Researcher: The surface this nanobody covers on the flagellar protein FliT, from Betaproteobacteria, is mostly helical, with hydrophobic side chains bordered by polar and acidic ones.

The target is MSIQEHILDIYASISDKTGEMLEAAKSRDWDRLVALEQDCRVLIDCLKDTDAGPVPGVKFVQRKVALIRKALADDAEIRKFTEPWMNQLEAYLGSARREGRLQRAYETDHGG

The starting nanobody is EVQLVESGGGLVQAGGSLRLSCVASGIIIGGRYMAWYRQPPGNERDWVATIVKDFLFYADSVKGRFTVSRDNAKNTLYLQMNSLEPEDTATYYCWDNKAKIWGQGTLVTVSS

Predicted structure:
Amino acid sequence: MSIQEHILDIYASISDKTGEMLEAAKSRDWDRLVALEQDCRVLIDCLKDTDAGPVPGVKFVQRKVALIRKALADDAEIRKFTEPWMNQLEAYLGSARREGRLQRAYETDHGG
Amino acid sequence: EVQLVESGGGLVQAGGSLRLSCVASGIIIGGRYMAWYRQPPGNERDWVATIVKDFLFYADSVKGRFTVSRDNAKNTLYLQMNSLEPEDTATYYCWDNKAKIWGQGTLVTVSS
């Protein structure tokens, strides 16, 4: 059915975008990472608005699961690049709030 | 009140082209999730193409032959249909996903 094709195409587009996001994270291209994340949000909203047709056979489900697993794996890898510096920043901001100083929060990365 | 009005259908020979229009009123189509569906005689309504923001999706049966687009100044969604085949014979419907409304449809008949 054509609507099942549509659903799979949306998942494939998300999977492509998460791959691009991983490359942006590796390159520390944070502006590009943010733009790609916004694209993914649009695509995810499109999935929420697209009613699923009749439940399809095994091949459709297998392909859908594979695309979801790939997107989740990319997300986990992306977090390796973003999570350590976010934890470092959170610790820094907690200390700065106690002193009432946030000026160094404008710096992008302390690891280097 | 939100309304979608399709036009541009007609009788055309195989290999020919038609451009369908869907004029919206009561909403501004902008970047909204909108789609074209078609219902062949005696069959269920089936998905053809989707536009949401800058994303375009097409059913495999129409890829490379059909193009969905919109003109925000005219508040109009278009479906350009090239290389038409008898299997494209259907009533074509415009759909707005947020409002959950259909247009009245426009009949396309492709003769061999």

Numbering is sequential along each chain, without an antibody scheme. Where do they meet?

Modeller: Binder F55 and F57, in CDR2, cover a patch around target I10, V42 and L43. Framework W47 lies against target S2, I3 and H6, while Y33 in CDR1 and N97 in CDR3 reach target D49. Every structure and outcome here is computed, and none is confirmed by experiment. Each design is built on the best so far, which we call the reference.

Researcher: Do F57Y and A59T compromise predicted binding relative to the start?

Modeller: Yes, they compromise it. Both are in CDR2. Y57 gains a hydrogen bond to target S13 but leaves L43, and T59 loses alanine's faint contact with target S2 and E5. Binder F55 also slips off target V42. The new polar bond may not repay the lost hydrophobic packing.

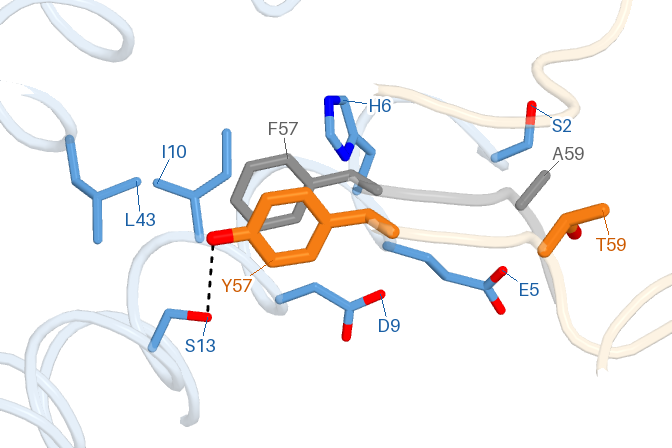
F57Y and A59T near target E5, H6, S13 and L43, with old side chains gray, new ones orange and target residues blue. In every panel, a dashed line is a polar contact in that particular model; some don't hold up in repeat predictions, and the text doesn't count them.

Researcher: Do G30D and N97K cost us anything in predicted binding?

Modeller: No, the design gains a great deal and becomes the reference. Position 30, in CDR1, makes no stable contact either way. N97 engaged target D49, whereas K97 hydrogen-bonds to target T50 and the backbone of C46 and K48. Lysine may suit the exposed carbonyls at this helix end, though the substitutions arrive together. Binder Y33 also switches its hydrogen bond from target T50 to H6.

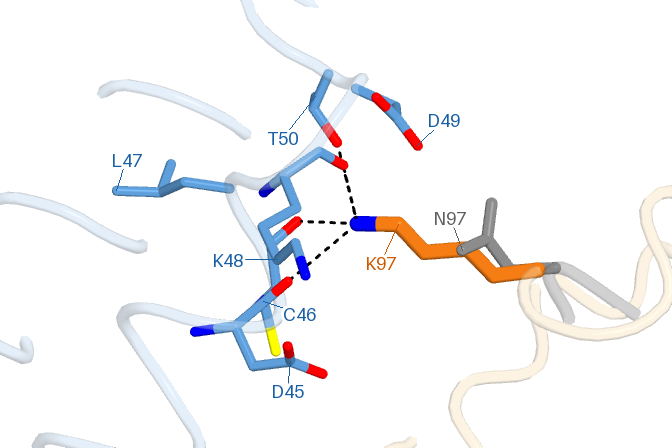
N97K beside target C46, K48, D49 and T50.

Researcher: Is modelled binding tighter or looser after V52I and F55I?

Modeller: Much looser. In CDR2, V52 rested on target C46, and F55 spanned target K17, D39, V42 and L43. The variant has no reliable placement, so its contacts cannot tell us which substitution is responsible.

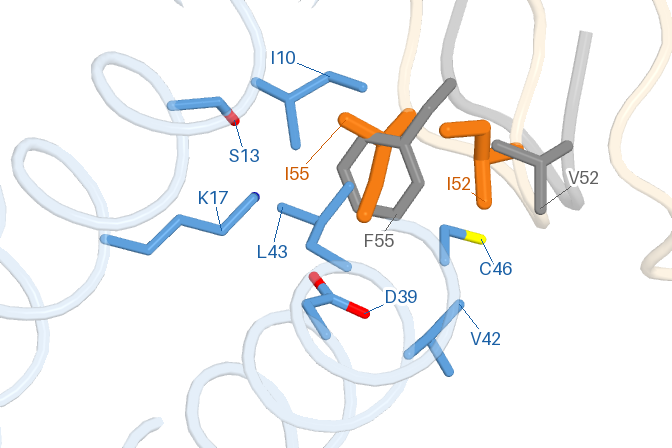
F55I and V52I near target K17, D39, V42, L43 and C46.

Researcher: Which direction does predicted affinity move with F55V and K100N?

Modeller: Sharply downward, with no trustworthy binding mode. K100, in CDR3, had no lasting contact, so suspicion falls on valine, which may be too short to cover target V42 and L43.

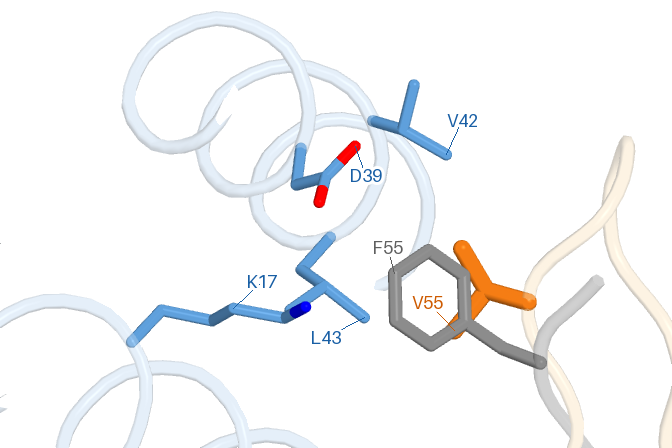
F55V facing target K17, D39, V42 and L43.

Researcher: Do K53I and F57L raise, lower or preserve computed binding?

Modeller: They lower it greatly, and the docking becomes uncertain. K53, in CDR2, leaned on target V42, while F57 covered target H6, D9, I10 and L43. Leucine keeps the hydrophobic character but gives up the flat ring, which may matter here.

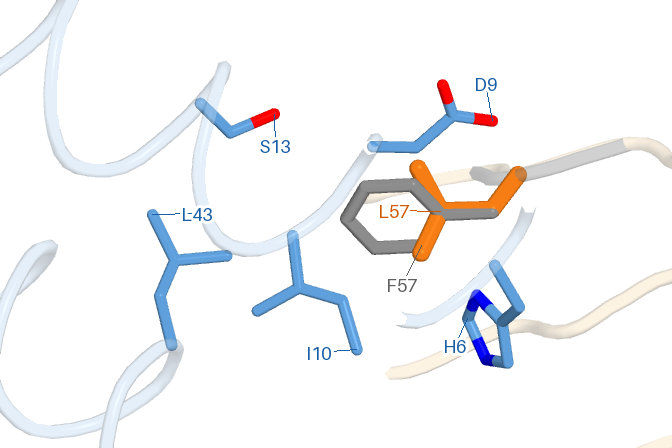
F57L laid onto the earlier design's pose, near target H6, D9, I10 and L43.

Researcher: Is the F55L, K97R variant a predicted improvement over the reference?

Modeller: No, it's a big step backward. Leucine replaces the ring over target V42 and L43, and arginine replaces the lysine bonded to the helix end. Both look conservative, yet no credible complex emerges to explain the loss.

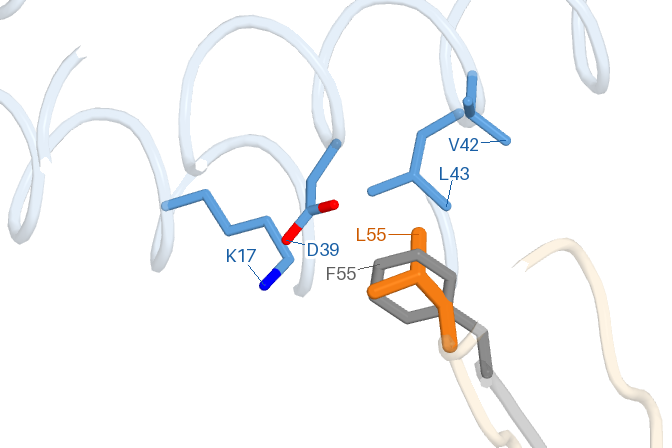
F55L near target K17, D39, V42 and L43.

Researcher: Do T50Y and F57Y compromise modelled binding?

Modeller: Yes, severely, leaving the binder's position unresolved. Binder T50, in CDR2, hydrogen-bonded to target H6, which F57 also touched. A bulky tyrosine at 50 could crowd that histidine, and Y57 has already appeared in a weaker design.

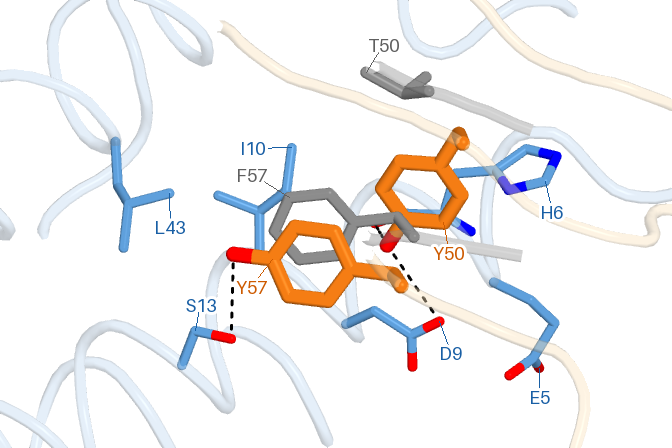
F57Y and T50Y around target H6, D9 and I10.

Researcher: Is there a predicted cost to F55I and F57W?

Modeller: Yes, much binding is lost, and no dependable arrangement remains. The two phenylalanines shared target L43. Shrinking one and enlarging the other may spoil their joint fit.

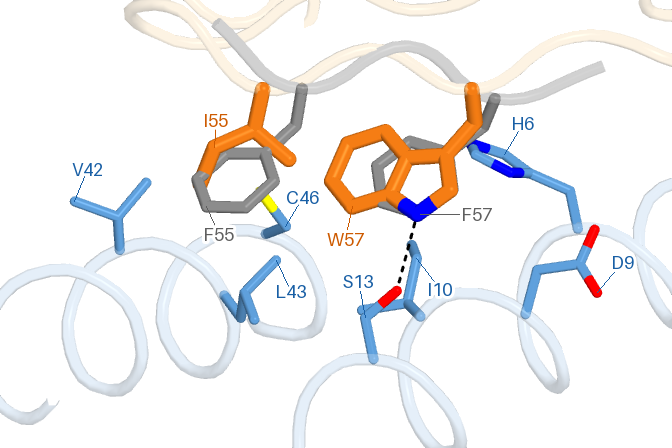
F57W and F55I near target H6, I10, V42 and L43.

Researcher: Should we expect tighter or looser binding after K53N and K97N?

Modeller: Far looser, without a convincing fit. The lysines reached target V42 and the backbone around C46. Asparagine is shorter and neutral, so lost reach or lost positive charge near target D39 and D49 could contribute.

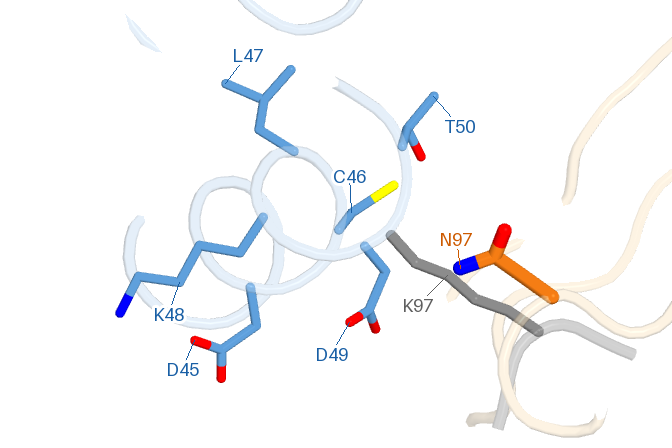
K97N near target C46, K48, D49 and T50.

Researcher: Where does computed affinity go with Y33W and F57S?

Modeller: Steeply downward, and the placement is unreliable. Y33 hydrogen-bonded to target H6 and lay against C46. Tryptophan lacks its hydroxyl, while serine at 57 removes most of the side chain covering target I10 and L43. Either could hurt.

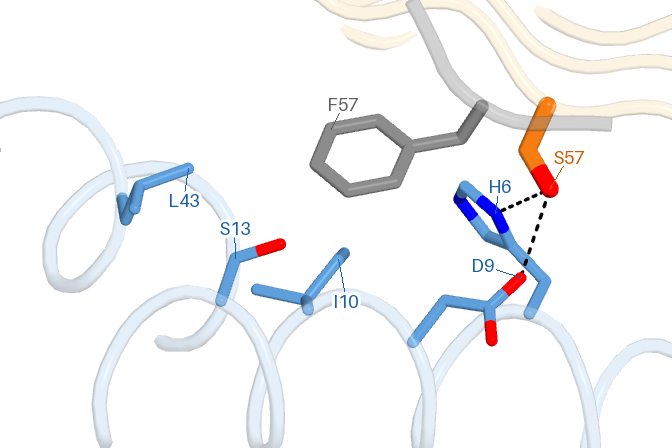
F57S opposite target H6, D9, I10 and L43.

Researcher: Tell me whether Y33R and K97A raise, lower or preserve predicted binding.

Modeller: They lower it. R33 stays on target C46 and forms a salt bridge with D49, but gives up the bond to H6. A97 loses all of lysine's hydrogen bonds. Binder K53 also gains a salt bridge with target D39, yet the new charge pairs apparently fail to compensate.

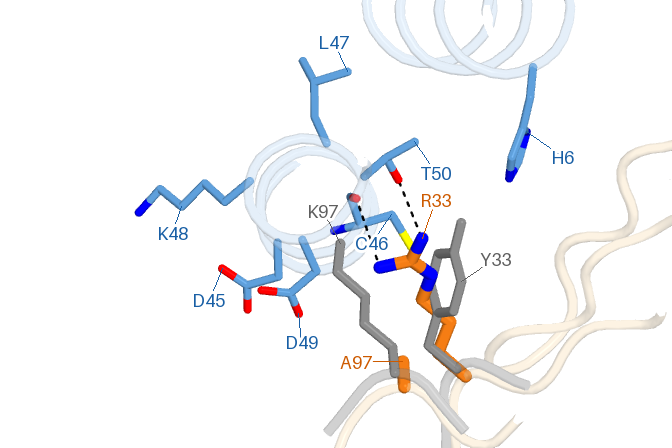
Y33R and K97A near target H6, C46, D49 and T50.

Researcher: Is the design with G31D and K97N expected to improve on the reference?

Modeller: No, it falls far behind. Position 31, in CDR1, stays out of steady contact. N97 returns to target D49 and drops the bonds to C46, K48 and T50. That points toward position 97, although added negative charge near an acidic surface may also count.

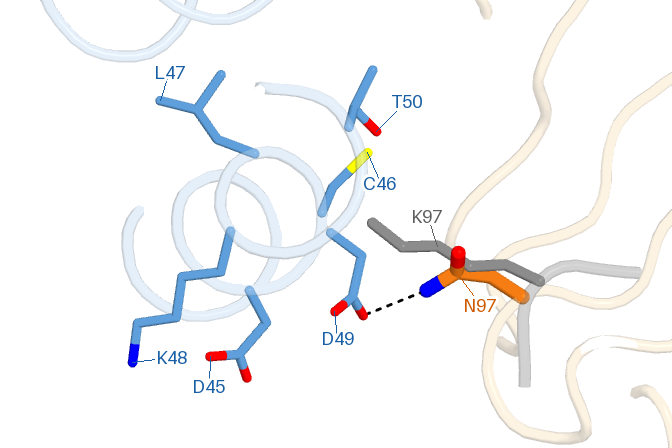
K97N alongside target C46, K48, D49 and T50.

Researcher: Do F55M and K97Y compromise predicted binding?

Modeller: No, they improve it, and this becomes the reference. M55 keeps target D39, V42 and L43 while releasing K17, perhaps because its flexible chain adapts to the patch. Y97 trades lysine's hydrogen bonds for glancing contact with target I3, H6, D49 and T50. Binder Y33 adds packing on target D49 and a hydrogen bond to target T50, and binder W47 reaches target E5. The gain may come partly from these neighbours, and neither substitution can claim it alone.

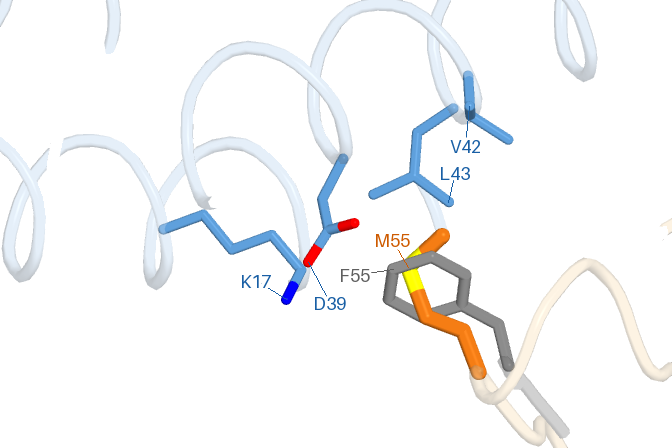
F55M near target K17, D39, V42 and L43.

Researcher: Do Y33F and M55I cost us any modelled binding?

Modeller: Yes, binding is lost. F33 packs against target I10, C46, L47 and T50, but without a hydroxyl it cannot hydrogen-bond to target H6 or T50. I55 touches the same residues as methionine, which makes the missing hydroxyl the likelier cause. The framework contacts also shift from target S2 and E5 toward M1 and I3.

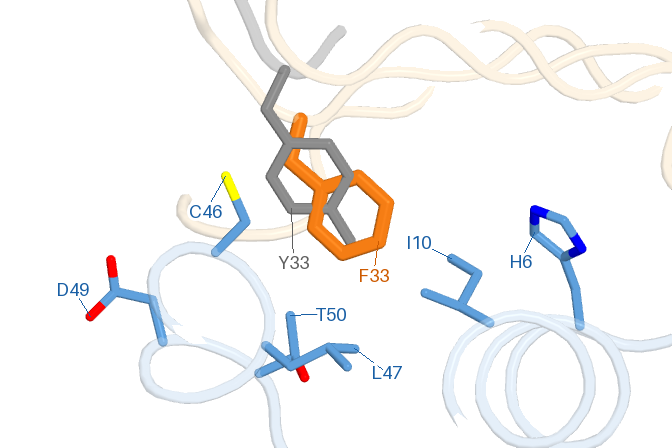
Y33F among target H6, I10, C46, L47 and T50.

Researcher: Tighter or looser predicted binding after T50S and A59Y?

Modeller: Neither, really, so the reference stays. Binder S50 retains threonine's hydrogen bond to target H6. Y59 lies against target S2 and E5, where alanine only grazed E5. Other contacts reshuffle, with binder Y33 losing its bond to target T50, so gains and losses may cancel.

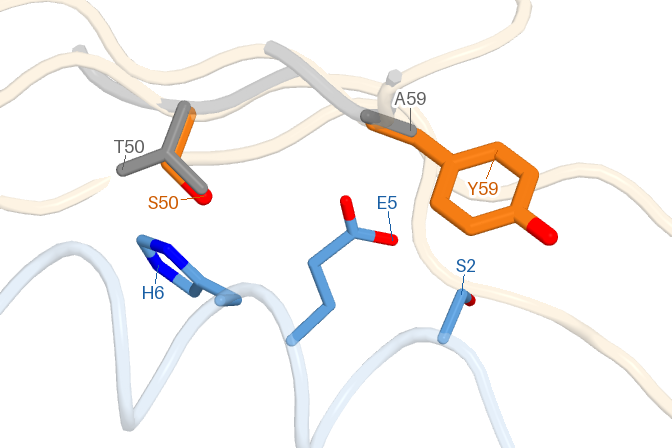
T50S and A59Y near target S2, E5 and H6.

Researcher: Which way is affinity expected to move with M55F and Y97N?

Modeller: Far downward. F55 regains target K17, but N97 only brushes D49. Binder Y33 loses its bond to target H6, and binder V52 and W47 leave target C46 and E5, respectively. Since F55 served well alongside K97, asparagine is the stronger suspect.

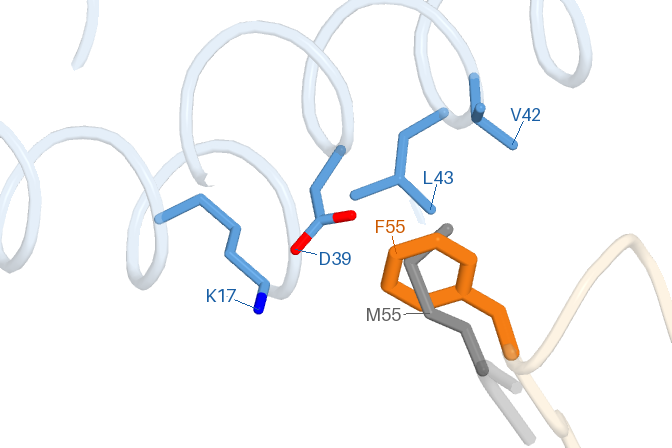
M55F facing target K17, D39, V42 and L43.

Researcher: Which design is best overall?

Modeller: The one carrying G30D, F55M and N97Y relative to the start. It is predicted to bind far better, with a confidently modelled interface.

Its sequence is EVQLVESGGGLVQAGGSLRLSCVASGIIIDGRYMAWYRQPPGNERDWVATIVKDMLFYADSVKGRFTVSRDNAKNTLYLQMNSLEPEDTATYYCWDYKAKIWGQGTLVTVSS

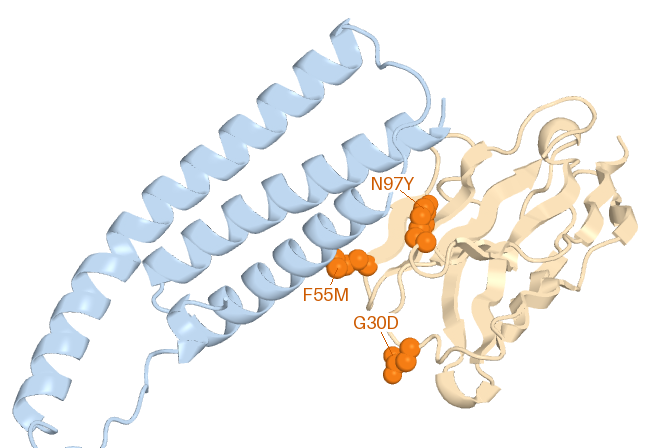
The whole final complex, with the target pale blue, the binder pale orange and side chains that differ from the start as orange spheres.

Researcher: What does this target want from a binder?

Modeller: The predictions favor hydrophobic cover over target I10, V42 and L43, with phenylalanine at binder 57 and methionine or phenylalanine at 55. They favor tyrosine at 33, whose hydroxyl reaches target H6 and T50, and a small hydroxyl side chain at binder 50, also bonding to H6. At 97, tyrosine or lysine fares best. Around this core, the best design sets binder W47 against the target's first helix and pairs binder K53 with target D39.

The predictions disfavor replacing F57 or Y33, branched aliphatic residues at 55, and asparagine or alanine at 97. Because every design changes two positions at once, these preferences remain inferences.